Student: The target is a phage tail assembly protein from Pseudomonadota, possibly just one domain: MGSSVHPLVKAIKAHGEEVNEVTLRRPTPKEVKQIGRMPYLLDDDNKPTPNMGVISDYLVLCLGIPESSVDQLELLDLNKLTWAVIGFFLNAESTASTS

The starting nanobody, numbered sequentially, is: QVQLQESGGGLVQAGGSLRLSCAASGTTFGIYSMGWYRQAPGKEREFVATIYSTGIIYYADSVKGRFTISRDNAKNTVYLQMNSLKPEDTAVYYCAVAILGRHITQYWGQGTQVTVSS

In silico complex, binder last:
Amino acid sequence: MGSSVHPLVKAIKAHGEEVNEVTLRRPTPKEVKQIGRMPYLLDDDNKPTPNMGVISDYLVLCLGIPESSVDQLELLDLNKLTWAVIGFFLNAESTASTS
Amino acid sequence: QVQLQESGGGLVQAGGSLRLSCAASGTTFGIYSMGWYRQAPGKEREFVATIYSTGIIYYADSVKGRFTISRDNAKNTVYLQMNSLKPEDTAVYYCAVAILGRHITQYWGQGTQVTVSS
């Protein structure tokens, strides 16, 4: 499966439409190069941490929603989607994930 | 820079159809959405339809079931098929594209007039 469905704990609005779930697809290598930065950084213990300066760009791209809709995400949803995006880079099982 | 060229506007009778086109040229690398907005005299510009690179499509409620957006990725062209036109659809229609790079940037066309006579 090339994408996964994520039910939202709280609906968001995209172009005036109420959205209760989002579909997360993998970014292509070309799209990653467009953004120019990985969605994670490594901390002092070489553990990945979210690159919050760029996560919104990945979510806009991978969910197909405007930036204003990303800003509406509940923190629980934002966190789950953030780690799902990072998982595309760091976890082979994320390519087959279901939400 | 991205240049947007709209075409297909004109005068049509109520109930008729028009097909709008918008071709993007120039630096088209990174286009992640293409869409249409419209502005009637004395009103604010309003959303009509957009299609994202994911294939996800959004329509304004006022046009659902009557308008269909599509894109040709090879030509960097977005289309708006407008059926069952009403006088209320009279407006200047603007093509809009969003490019994701270091910053999100939205580009606009010059607009094309659509006039629906009763």
């Amino acid at each position: 499966m090339g994408s996964s469905v994520h039910p939202l704990v709280k609906a968001i609005k995209a172009h005036g439409e109420e959205v209760n779930e989002v579909t997360l697809r993998r970014p292509t290598p070309k799209e990653v190069k467009q953004i120019g930065r990985m969605p994670y950084l490594l901390d002092d213990d070489n553990k990945p941490t979210p690159n919050m300066g760029v996560i919104s760009d990945y979510l806009v791209l991978c969910l197909g929603i405007p930036e204003s809709s990303v800003d509406q995400l509940e923190l629980l949803d934002l966190n789950k989607l953030t780690w799902a995006v990072i998982g595309f880079f760091l976890n082979a099982e994320s390519t087959a994930s279901t939400s | 820079q991205v240049q947007l060229q709209e075409s297909g506007g004109g005068l049509v009778q109520a109930g008729g159809s028009l097909r709008l086109s918008c071709a993007a040229s120039g630096t088209t690398f990174g286009i992640y959405s293409m869409g249409w907005y419209r502005q009637a005299p004395g009103k604010e510009r309003e959303f009509v339809a957009t299609i994202y690179s994911t294939g996800i499509i959004y329509y304004a409620d006022s046009v659902k079931g009557r308008f269909t957006i599509s894109r040709d990725n090879a030509k960097n062209t977005v289309y708006l098929q407008m059926n069952s036109l009403k006088p209320e659809d009279t407006a200047v229609y603007y093509c809009a594209v969003a490019i994701l790079g270091r910053h999100i940037t939205q580009y606009w066309g010059q607009g094309t007039q659509v006039t629906v006579s009763s």

Tutor: All structures and outcomes here are computed, not measured, with each effect drawn from comparing predicted interfaces.

Student: Will editing Tyr52 to Phe let the binder engage the target more strongly?

Tutor: No, far less strongly, the prediction says. In the binder's CDR2, Tyr52 hydrogen-bonds to target His15 and rests against His15, Gly64 and Ile65. Phe gives no reliable bound structure, perhaps because it keeps the ring but lacks the bonding hydroxyl.

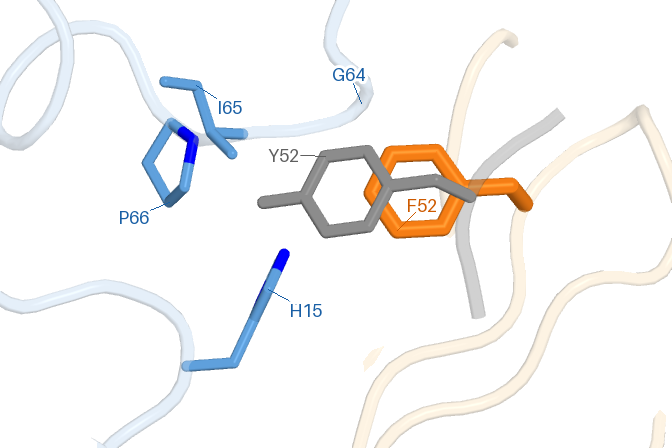
Tyr52 to Phe near target His15, Gly64 and Ile65, with the old side chain gray, the new one orange and target residues blue. Dashes in these pictures mark polar contacts in a single prediction; the discussion ignores those that don't recur across predictions.

Student: I need a binder at least as good as the incumbent. Does Tyr52 to Ile clear that bar?

Tutor: No, it is predicted to fall short. Ile offers target His15 neither ring nor hydroxyl, but the binder's placement is too uncertain to show what happens instead.

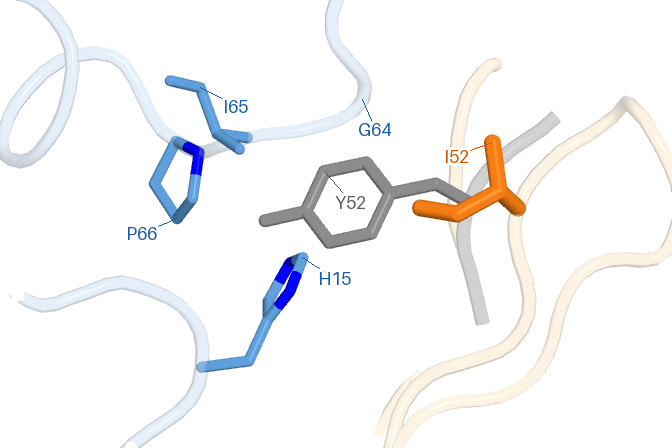
Tyr52 to Ile near target His15, Gly64 and Ile65.

Student: Could Tyr52 to Ile together with Ile56 to Leu weaken the interaction?

Tutor: Yes, the pair likely weakens it. Ile56, also in CDR2, only grazes target Leu63 and Gly64. The complex is again uncertain, so Leu56 shows no sign of rescuing Ile52.

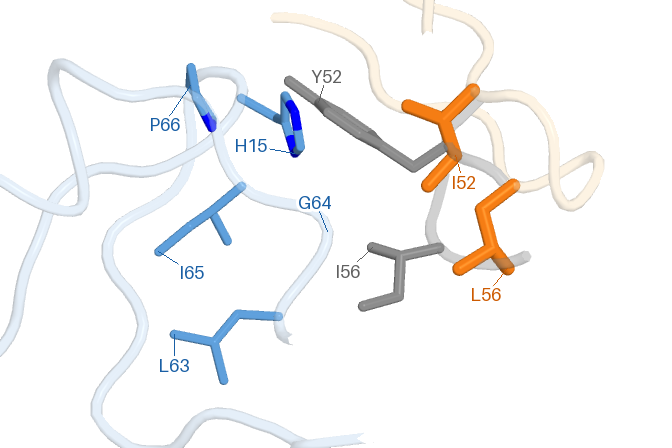
Tyr52 to Ile and Ile56 to Leu near target His15, Leu63 and Gly64.

Student: Is complex formation favoured or disfavoured by Tyr52 to Trp?

Tutor: Strongly disfavoured, by prediction. No dependable arrangement emerges. The larger ring may fit poorly between target His15 and Gly64.

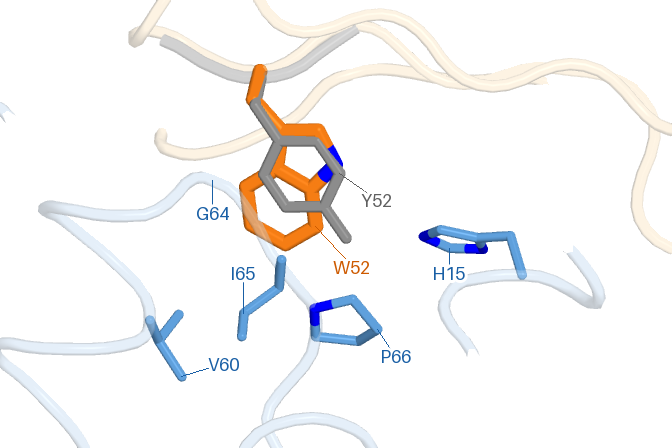
Tyr52 to Trp, laid onto the earlier design's pose, near target His15 and Gly64.

Student: Which direction does affinity move with Gly30 to Arg plus Thr54 to Tyr?

Tutor: Sharply downward, as modelled. Gly30 in CDR1 brushes target Gln34, and Thr54 in CDR2 lies against target Arg25. Both edits add bulk, but they arrive together and yield no trustworthy structure, so neither can be singled out.

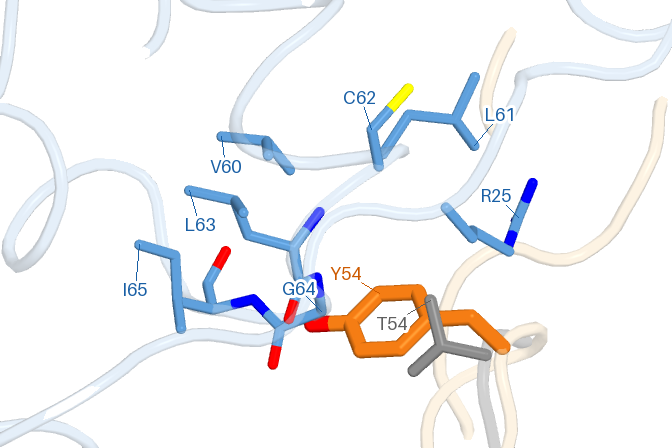
Thr54 to Tyr, laid onto the earlier design's pose, near target Arg25 and Val60 through Ile65.

Student: Tighter or looser binding after Phe29 to Asp?

Tutor: Predicted tighter, and this candidate becomes the incumbent. Phe29 in CDR1 lies against target Lys30 and Gln34, whereas Asp only skims Gln34. Binder Tyr32 now hydrogen-bonds to the target's Val60 backbone and leans on Leu61, while binder Thr50 and Tyr52 lose some packing. An acid may suit the neighbourhood of Lys30, though the contacts don't clearly explain the gain.

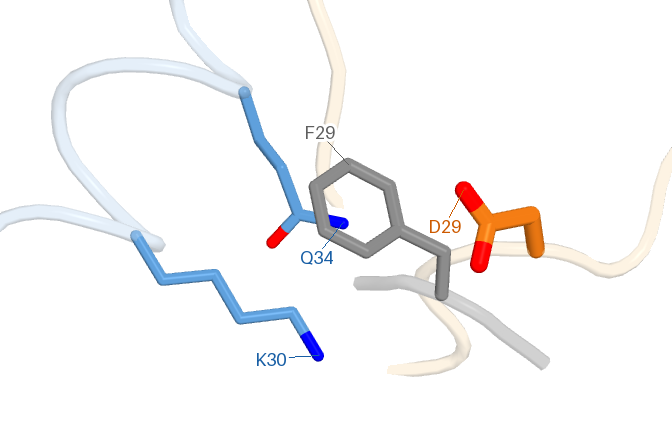
Phe29 to Asp near target Lys30 and Gln34.

Student: With Asp29 kept, will Arg102 to Asp let the binder engage more strongly?

Tutor: No, much less strongly in the prediction. Arg102 in CDR3 packs against target Arg37 despite their like charges, and makes a backbone hydrogen bond to it. Asp keeps that bond but loses the packing and forms no salt bridge. The long side chain apparently matters more than the repulsion.

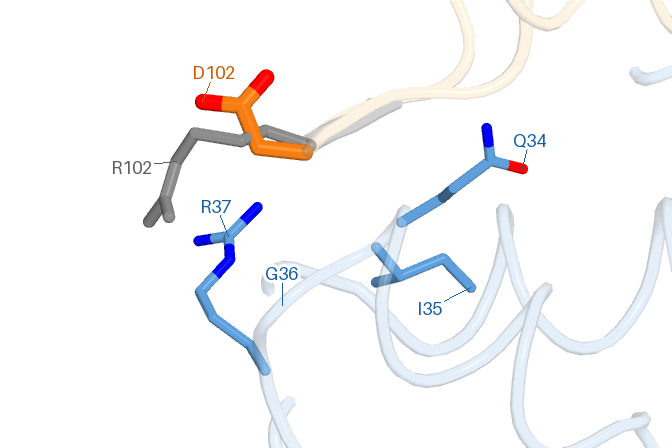
Arg102 to Asp near target Arg37.

Student: Does Tyr52 to Phe at least match the incumbent now that Asp29 is present?

Tutor: No, it is predicted to fall far short. Tyr52 still hydrogen-bonds to target His15 and touches Gly64, and removing its hydroxyl again leaves the complex unresolved.

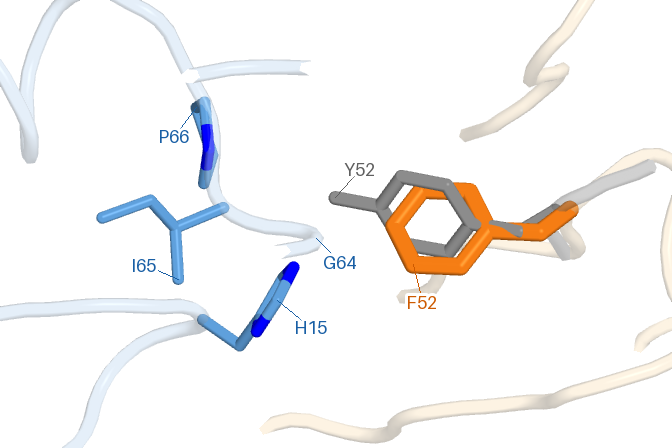
Tyr52 to Phe, laid onto the earlier design's pose, near target His15 and Gly64.

Student: Could His103 to Asp weaken the interaction?

Tutor: Yes, it likely does. His103 in CDR3 hydrogen-bonds to target Asp57. The new Asp gains a salt bridge with target Arg37, but gives up that bond and puts negative charge beside Asp57, apparently a poor trade.

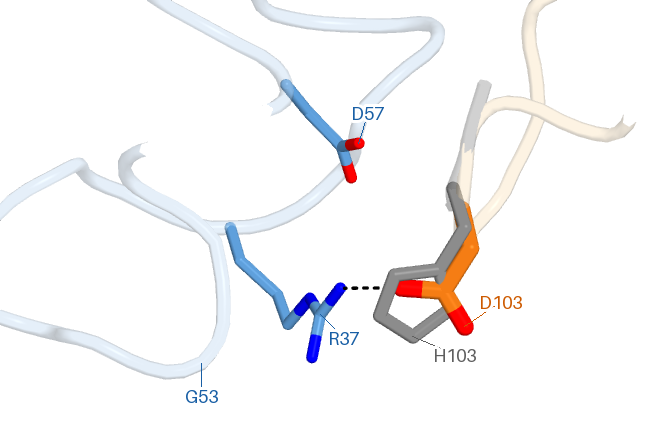
His103 to Asp near target Arg37 and Asp57.

Student: Is complex formation favoured or disfavoured by Arg102 to Met?

Tutor: Predicted to be disfavoured, though less severely than with Asp. Met still packs against target Arg37, but the backbone hydrogen bond goes. Binder Leu100 also loses target Ile35, and binder Ile104 loses its backbone bond to target Asp57. Arg102 may help position the whole loop.

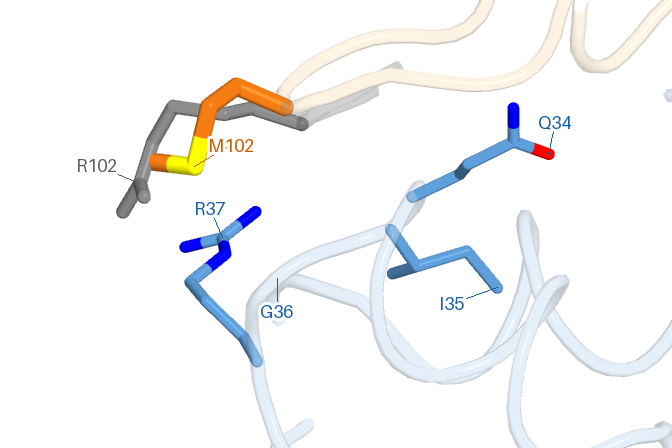
Arg102 to Met near target Ile35 and Arg37.

Student: Which direction does affinity move with Tyr32 to Leu plus Tyr52 to Leu?

Tutor: Upward, as computed, so both enter the incumbent. Leu32 in CDR1 gives up the bond to the target's Val60 backbone and only lightly touches Leu61. Leu52 leaves target His15 but keeps Gly64. Meanwhile, binder Asp29 gains a salt bridge with target Lys30 and a hydrogen bond to Gln34, and binder Thr54 settles against target Arg25. Smaller side chains may let the binder seat better, but this candidate alone cannot apportion credit.

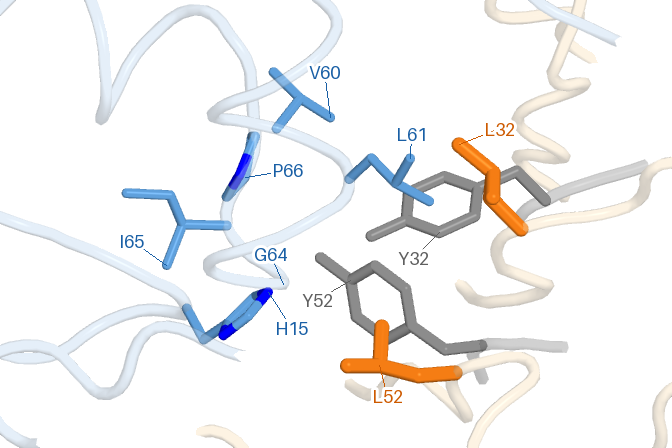
Tyr32 to Leu and Tyr52 to Leu near target His15, Val60, Leu61 and Gly64.

Student: Tighter or looser after the reversal Leu52 to Tyr?

Tutor: Neither, really, in the prediction, so Leu52 stays. Tyr regains its contacts with target His15 and adds a hydrogen bond to the Gly64 backbone, without net benefit. That points to Leu32 as the source of the preceding gain, and suggests the His15 bond is dispensable with Leu at both positions.

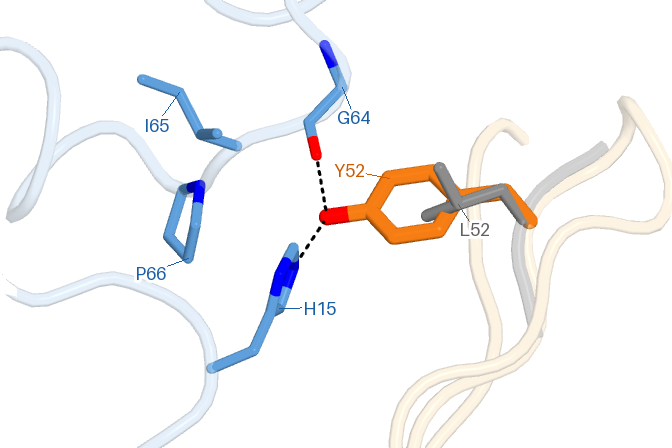
Leu52 to Tyr near target His15 and Gly64.

Student: Will Gly30 to Ala let the binder engage more strongly?

Tutor: No, less strongly, as modelled. Ala30 gains a backbone hydrogen bond to target Gln34, and CDR3 adds some packing, but neighbouring Asp29 loses its bonds to target Lys30 and Gln34. Glycine's flexibility may be what lets Asp29 reach them.

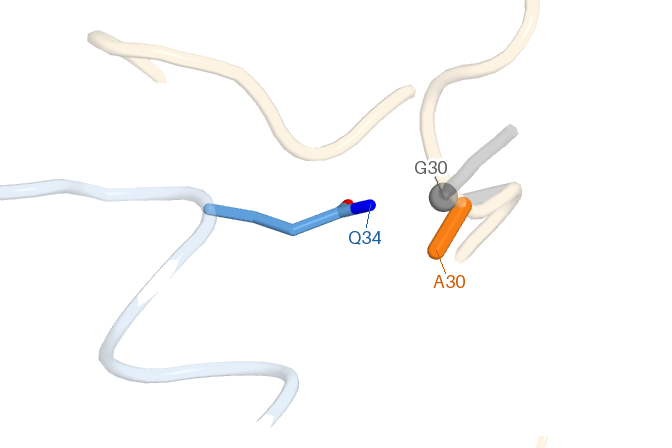
Gly30 to Ala near target Gln34.

Student: Is Tyr58 to Phe at least as good as the incumbent?

Tutor: No, it is predicted to fall well short. Either ring at this CDR2 position rests against target His15, so the contacts don't explain the large loss. The hydroxyl seems to matter nonetheless.

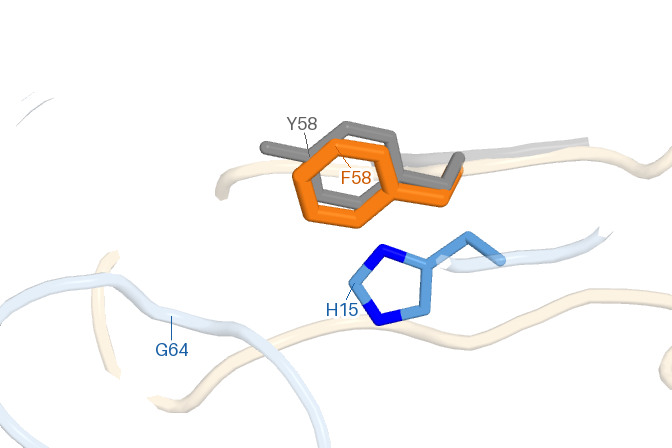
Tyr58 to Phe near target His15 and Gly64.

Student: Could Leu100 to Tyr weaken the interaction?

Tutor: Yes, it likely weakens it greatly. Leu100 in CDR3 nestles against target Glu31, Gln34 and Ile35. Tyr yields no convincing complex, plausibly because its ring is too large for that helical surface.

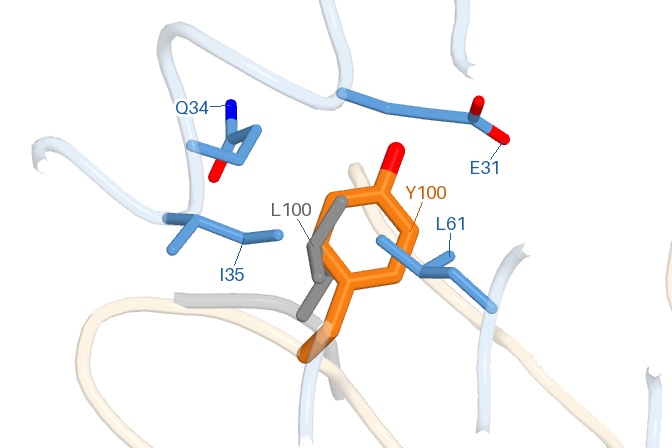
Leu100 to Tyr near target Glu31, Gln34 and Ile35.

Student: Is complex formation favoured or disfavoured by Asp29 to Thr?

Tutor: Disfavoured, according to the prediction. Neutral Thr loses the salt bridge to target Lys30 and the hydrogen bond to Gln34, which it now merely brushes. This supports a role for the negative charge.

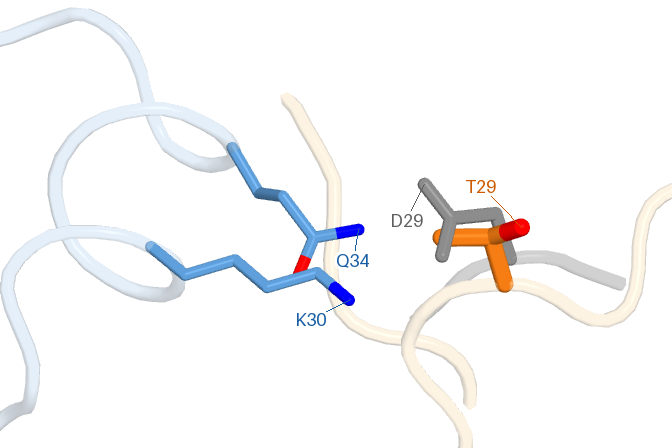
Asp29 to Thr near target Lys30 and Gln34.

Student: Which direction does affinity move with Leu100 to Ile?

Tutor: Upward, by prediction, and Ile100 joins the incumbent. It keeps target Glu31 and Gln34 while exchanging Ile35 for Leu61. Binder His103 and Ile104 gain packing against target Asp57 and Leu61 respectively, although Asp29 loses its bond to Gln34. The same size with different branching seems to seat CDR3 more snugly.

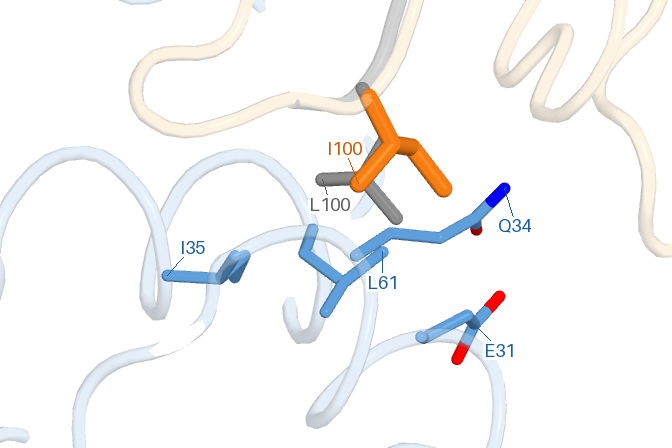
Leu100 to Ile near target Glu31, Gln34, Ile35 and Leu61.

Student: Tighter or looser after Leu52 to Asp?

Tutor: Predicted looser. Leu rests on target Gly64, while Asp holds no consistent contact. A short, charged side chain probably cannot cover that patch of backbone.

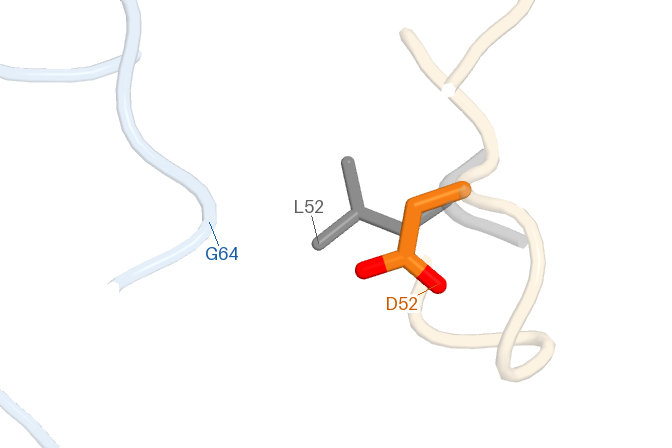
Leu52 to Asp near target Gly64.

Student: Which design is best overall?

Tutor: The one carrying Phe29 to Asp, Tyr32 to Leu, Tyr52 to Leu and Leu100 to Ile. Its interface is confidently modelled, and it is predicted to bind far better than the start: QVQLQESGGGLVQAGGSLRLSCAASGTTDGILSMGWYRQAPGKEREFVATILSTGIIYYADSVKGRFTISRDNAKNTVYLQMNSLKPEDTAVYYCAVAIIGRHITQYWGQGTQVTVSS

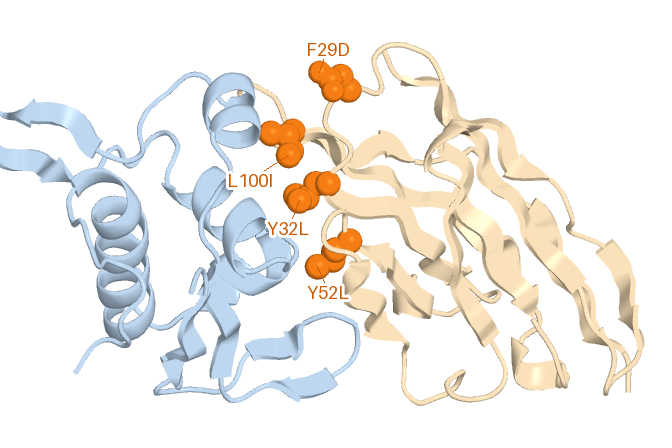
The whole final complex, with the target pale blue, the binder pale orange and side chains that differ from the start as orange spheres.

Student: So what does this target want from a binder?

Tutor: The predictions favour compact hydrophobic side chains against its helices: Ile100 on target Glu31, Gln34 and Leu61, and Leu32 on Leu61, with the unedited Ile104 covering Val60 and Leu61. They favour an acid at binder position 29 for target Lys30, with Gly30 beside it. In CDR3 they favour Arg102 along target Arg37 and His103 bonding to target Asp57. In CDR2 they favour Tyr58, hydroxyl included, against target His15, and either Leu or Tyr at 52 over target Gly64.

They disfavour Tyr at 100, Phe at 58, Ala at 30, and Phe, Trp, Ile or Asp at 52. They also warn against pairing charges by proximity alone: Asp at 102 or 103 looks attractive beside target Arg37, yet each sacrifices an existing contact and is predicted to weaken binding.